# Designing a minibinder for tetracycline repressor protein class H

Target, tetracycline repressor protein class H: MPEARTPLTRERVLAAALELADADGLSALSMRRLGQALGVEAMSLYNHVPNKAAILDGLVDLVFAEIELPTPGEPWKDALRRRTHAARAVLMRHPWAIGLMDSRRSPGLATLRHHDAVIGCLRLGGFTVAGAAHAFSLIDSYLYGFVLQHQALPFDGEDELAEVGGQIMEGLPEGAFPHFVELATEHALQPGYDFGDEFAIGLEVVLDGIERAATWQ

Starting binder: SQEELEQWRRVIKNFVAMINNPYIETEDLEDVAVAAAEYVEHLKRVLKDLDDAGDDSADGIYFEREAKKFLKQYQKALKKAQKVLEKRAKQ

All structures and binding effects described here are predicted by computer rather than measured in a laboratory.

## Variant 1

What happens when three helix 1 residues of the binder change together, in V11->Y + F15->W + M18->W?

Result: The variant scores far below the starting binder, which remains the working design. All three original residues lie against target Y46, while the variant cannot be placed reliably. The larger rings may crowd that patch, though no single replacement can be blamed.

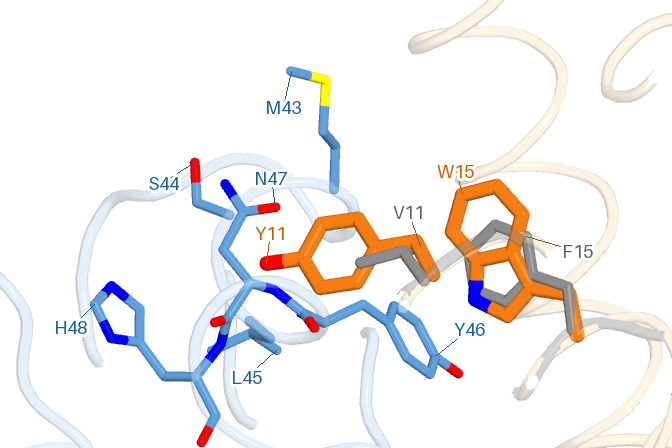
V11->Y + F15->W overlaid on the earlier pose near target Y46 and N47, with old side chains gray, new ones orange and target residues blue. These views use one predicted model apiece and draw its polar contacts as dashes; a bond that most other predictions lack is treated as absent in the text.

## Variant 2

Does Q82->E, in the binder's helix 3, matter?

Result: It is expected to reduce affinity sharply. Q82 has no lasting contact with the target, yet the variant loses its well-defined binding mode. The contacts do not explain this.

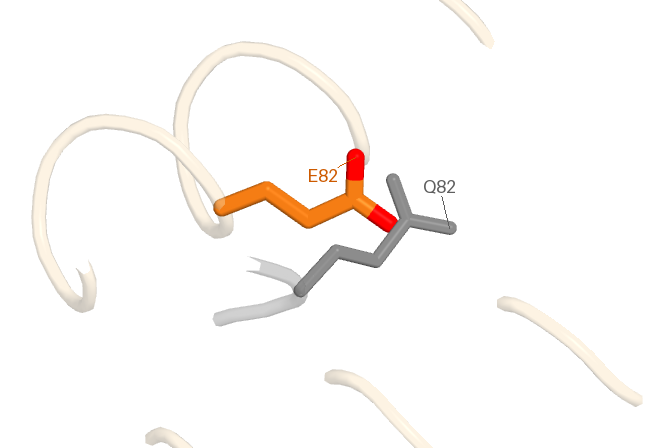
Q82->E, with no target residue near enough to show.

## Variant 3

How does the binder fare with Y39->S in helix 2?

Result: It is expected to be a stronger binder and becomes the working design. Tyrosine rests on target M43 and hydrogen-bonds to target N47, whereas serine only grazes M43. However, binder A35 shifts from target A42 to M43, and binder N14 gains a hydrogen bond to the backbone of target P50. Removing the ring may let the helices settle more comfortably.

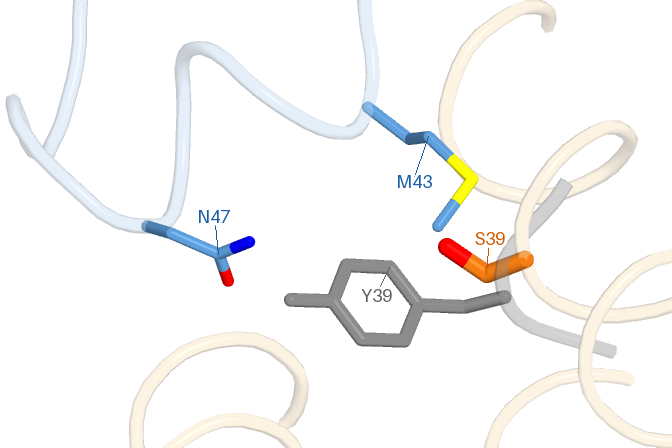
Y39->S beside target M43 and N47.

## Variant 4

What does Q7->M do in the binder's helix 1?

Result: It is expected to enhance affinity and is carried forward. Methionine keeps glutamine's contact with target N47 and adds target M43, plausibly a good partner for a flexible, nonpolar chain. Binder W8 also reaches M43 and binder R10 hydrogen-bonds to N47, although the A35 and N14 contacts just gained are lost.

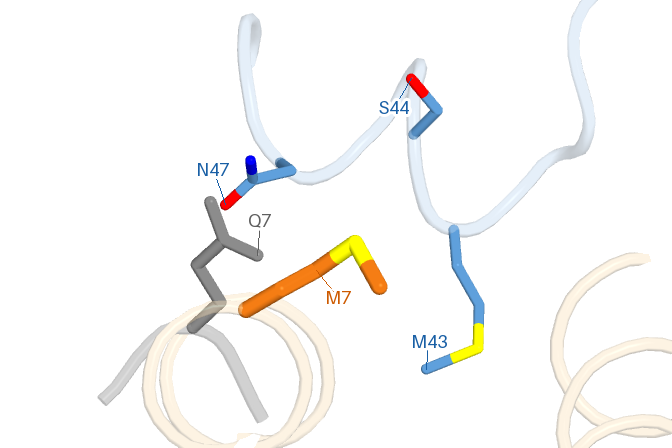
Q7->M near target M43, S44 and N47.

## Variant 5

What follows from V34->W in the binder's helix 2?

Result: The variant scores level with the working design and is not kept. Valine touches target R32, while tryptophan also covers target M31 and A42. Other contacts come and go, with binder M18 leaving target N51, for example, so gains and losses may cancel.

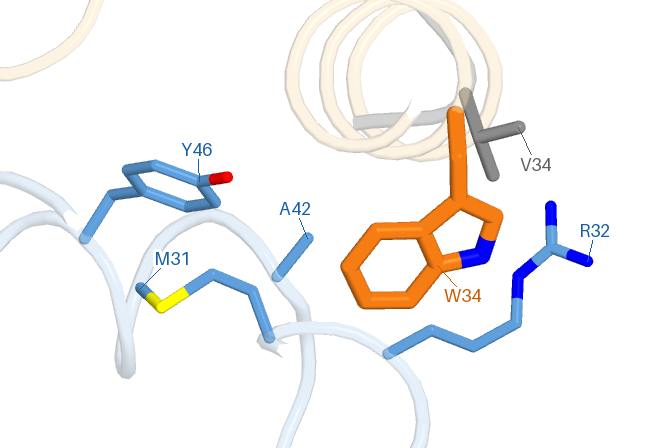
V34->W near target M31, R32 and A42.

## Variant 6

How does M7->F, an aromatic replacement in the binder's helix 1, compare?

Result: It underperforms badly in silico, so M7 stays. Phenylalanine retains target M43 and N47 and adds S44, while binder R10 stops packing against N47. A rigid ring may fit less well than a flexible chain, but the contacts hardly explain so large a drop.

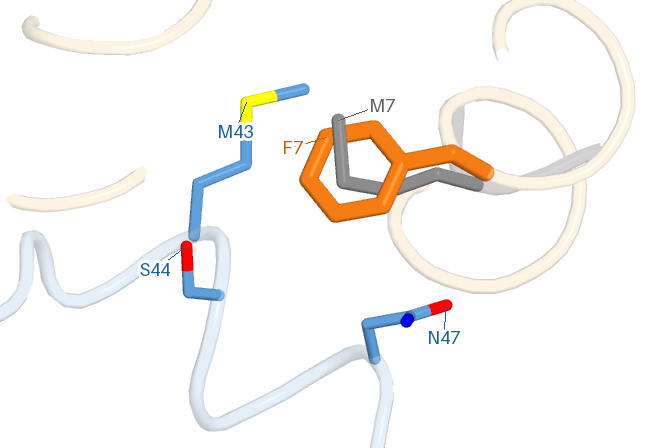
M7->F beside target M43, S44 and N47.

## Variant 7

What is the effect of S39->W in the binder's helix 2?

Result: It is expected to hurt greatly. Both side chains touch target M43, but with tryptophan present, binder M7 and W8 lose that residue and binder R10 loses its hydrogen bond to target N47. Serine now outscores both tyrosine and tryptophan, suggesting that bulk here keeps helix 1 from seating.

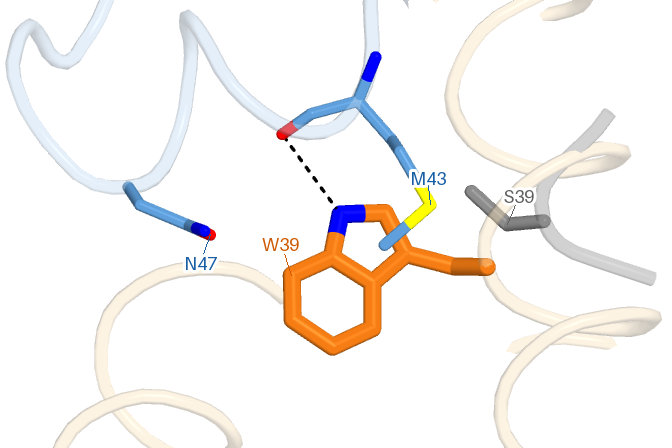
S39->W next to target M43 and N47.

## Variant 8

What about A35->K + E38->D + Y74->Q, spanning the binder's helices 2 and 3?

Result: This is expected to be a much weaker binder. Beforehand, A35 sits against target Y46, E38 brushes target A42 and Y74 meets target M43. Afterward, no dependable arrangement emerges. A long, charged lysine may not fit alanine's space, but the replacements are not separated here.

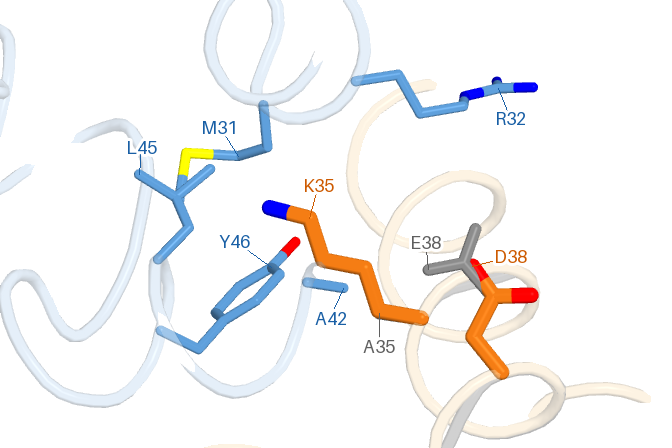
A35->K + E38->D overlaid on the earlier pose near target A42 and Y46.

## Variant 9

How does the binder respond to V11->P + N14->A + D31->Q, in helices 1 and 2?

Result: It scores far below the working design, and its placement becomes uncertain. Originally, V11 touches target M43, Y46 and N47, and N14 hydrogen-bonds to the Y46 backbone. D31 bonds to the backbone of target M31 and forms a salt bridge with target R32. Proline can distort a helix, alanine lacks a polar side chain and glutamine has no charge, so any of them could contribute.

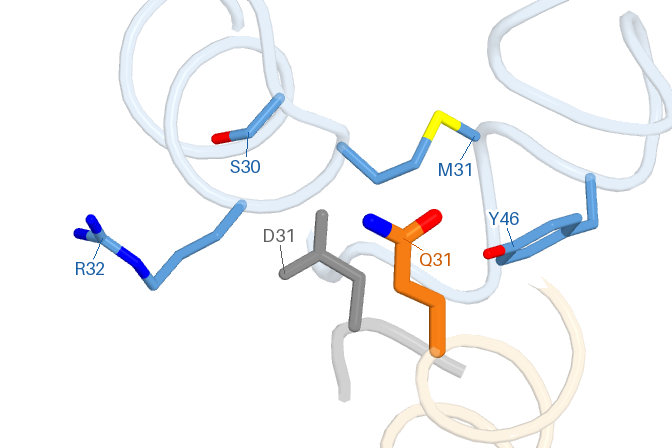
D31->Q near target S30, M31 and R32.

## Variant 10

What does D31->L do alone in the binder's helix 2?

Result: It is expected to reduce affinity severely, and no clear binding mode remains. Leucine can reproduce neither aspartate's hydrogen bond to the target M31 backbone nor its salt bridge with target R32, which suggests that this polar anchor matters.

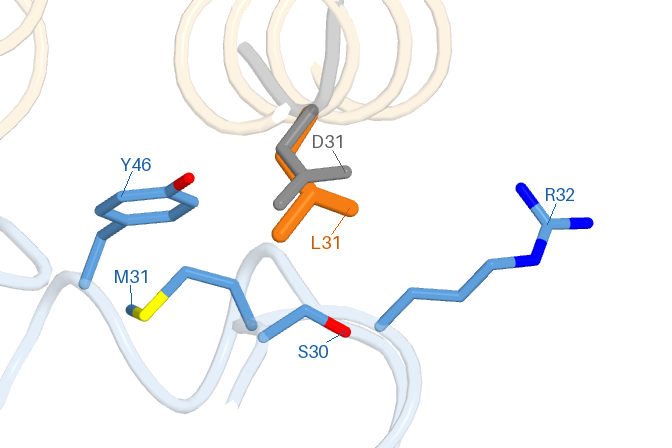
D31->L beside target M31, R32 and Y46.

## Variant 11

What comes of Y23->E + V34->W + E38->D, in a binder loop and helix 2?

Result: The variant outperforms the working design in silico and takes its place. Loop position 23 has no steady target contact before or after. W34 extends from target R32 to M31 and A42, and D38 packs against A42 and hydrogen-bonds to its backbone, where glutamate scarcely touches. Binder E27 gains a salt bridge with target K52, and binder H42 a hydrogen bond to target E41, while some helix 1 contacts are lost. Since V34->W alone is neutral, the gain presumably involves one or both companion replacements.

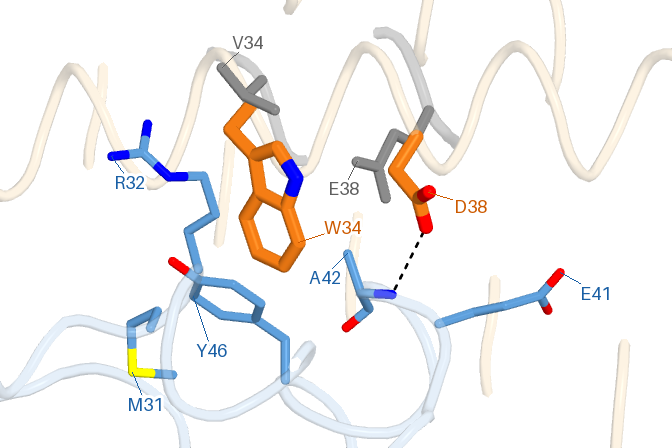
V34->W + E38->D near target M31, R32, E41 and A42.

## Variant 12

Does E27->M, in the binder's helix 2, change the prediction?

Result: Predicted affinity is about the same, and E27 stays. Methionine trades the salt bridge with target K52 for contact with target S30. Either the exchange is even or the bridge contributes little.

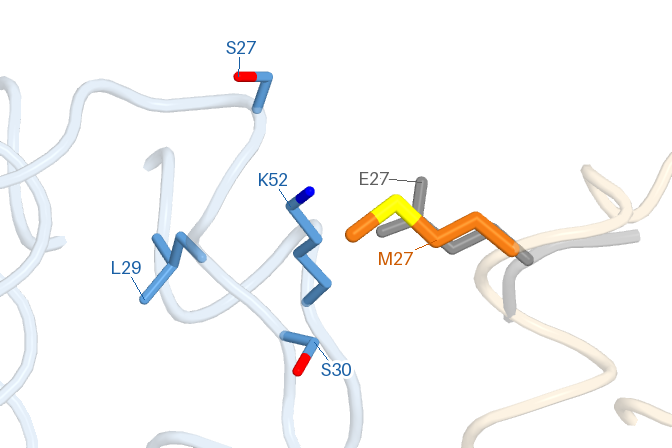
E27->M near target S30 and K52.

## Variant 13

How does D31->Y play out in the binder's helix 2?

Result: A much weaker binder is expected. Tyrosine spreads over target M31, R32, A42 and Y46 but gives up the hydrogen bond to the M31 backbone, and binder W34 loses M31 too. As with leucine, a larger, less polar side chain apparently cannot stand in for aspartate.

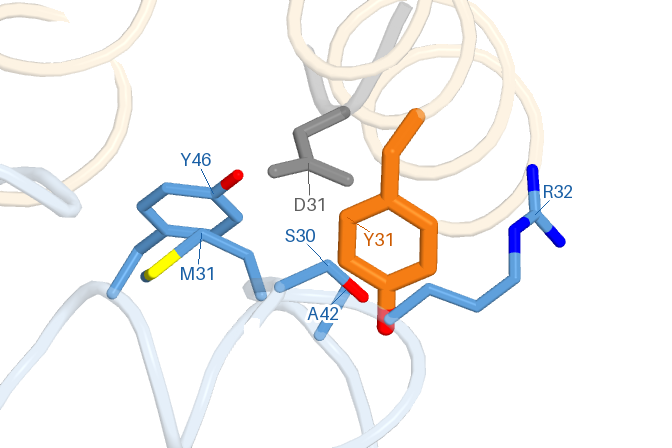
D31->Y among target M31, R32, A42 and Y46.

## Variant 14

What if the binder's helix 2 carries E27->L?

Result: The two designs score about equally, so the working design stands. Leucine loses the salt bridge with target K52 and finds no stable substitute, suggesting that the bridge is dispensable.

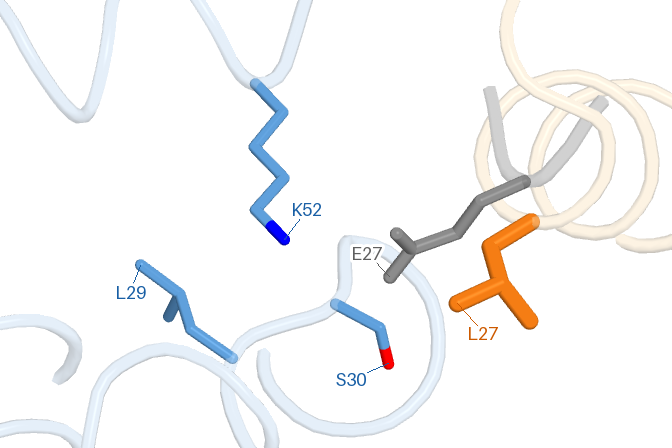
E27->L near target L29, S30 and K52.

## Variant 15

Where does M18->Y, in the binder's helix 1, lead?

Result: It is expected to hurt, and M18 is retained. Methionine lies against target Y46, whereas tyrosine packs and hydrogen-bonds at target P50 and N51. Binder N14 loses its own bond to the P50 backbone. The new polar contacts may not repay the lost packing around Y46.

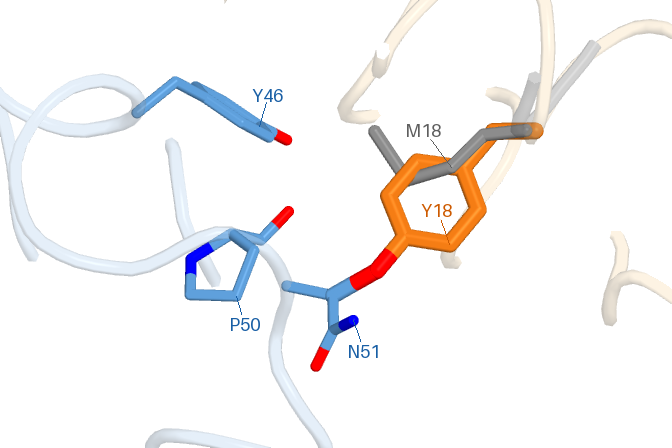
M18->Y beside target Y46, P50 and N51.

## Variant 16

What difference does A35->V make in the binder's helix 2?

Result: The variant underperforms by a wide margin in silico. Valine keeps target Y46 and adds target A42, but binder W34 loses target M31 and binder L43 loses target M43. Even this modest branch may wedge the surfaces apart, and valine also suits helices less well than alanine.

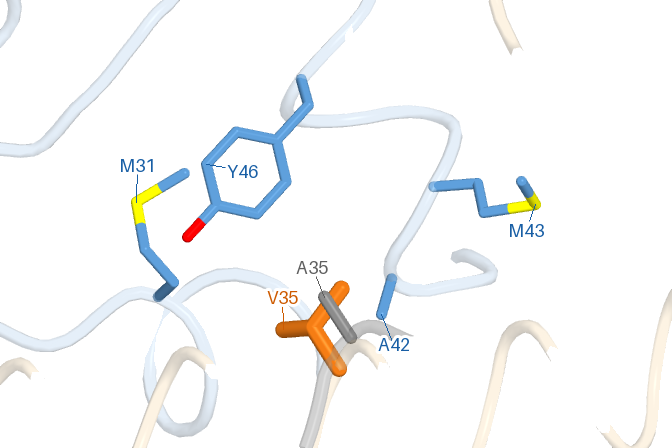
A35->V near target M31, A42, M43 and Y46.

## Variant 17

How does M7->E + E27->D + W34->F, across the binder's helices 1 and 2, turn out?

Result: It scores far below the working design. Position 7 loses target M43 but keeps N47, position 27 loses target K52, and position 34 retains only target R32. Because the K52 bridge seems dispensable, lost nonpolar packing is the likelier cause, though no replacement is isolated.

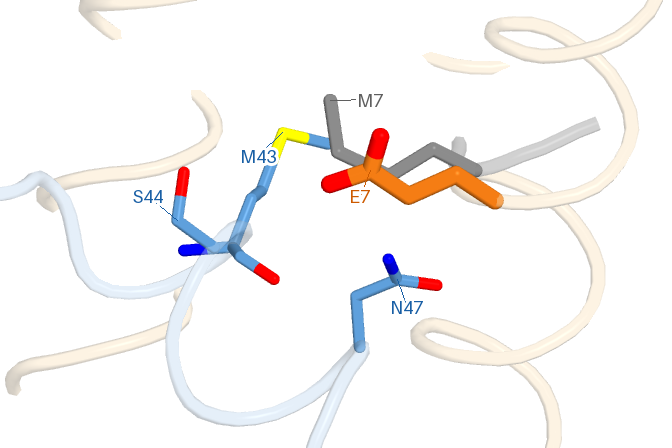
M7->E near target M43, S44 and N47.

## What the target wants

The best design is variant 11, which carries Q7->M + Y23->E + V34->W + E38->D + Y39->S. It scores far above the starting binder, and its interface is modelled with confidence.

Final binder: SQEELEMWRRVIKNFVAMINNPEIETEDLEDVAWAAADSVEHLKRVLKDLDDAGDDSADGIYFEREAKKFLKQYQKALKKAQKVLEKRAKQ

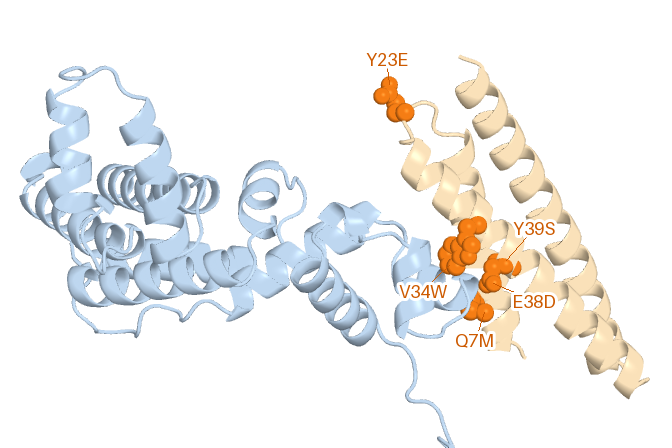
The final complex, with the target pale blue, the binder pale orange and side chains that differ from the start as orange spheres.

The predictions favor close, largely nonpolar packing around target M43 and Y46. Binder M7, W8, S39, H42, L43 and Y74 surround the first, and binder V11, F15, M18 and A35 meet the second. Among the residues tried, flexible methionine does best at binder positions 7 and 18, and small side chains at 35 and 39.

They also favor aspartate at binder position 31, bonded to the target M31 backbone. Nearby, binder W34 and D38 engage target A42, although their benefit appears only as a set with E23. Binder position 27 tolerates losing its charge.

The predictions argue against aromatic rings at binder positions 7, 18, 31 and 39, extra bulk at 35 and, for unclear reasons, glutamate at 82. Touching more of this target often fails to improve predicted affinity, especially when neighboring residues lose their contacts in exchange.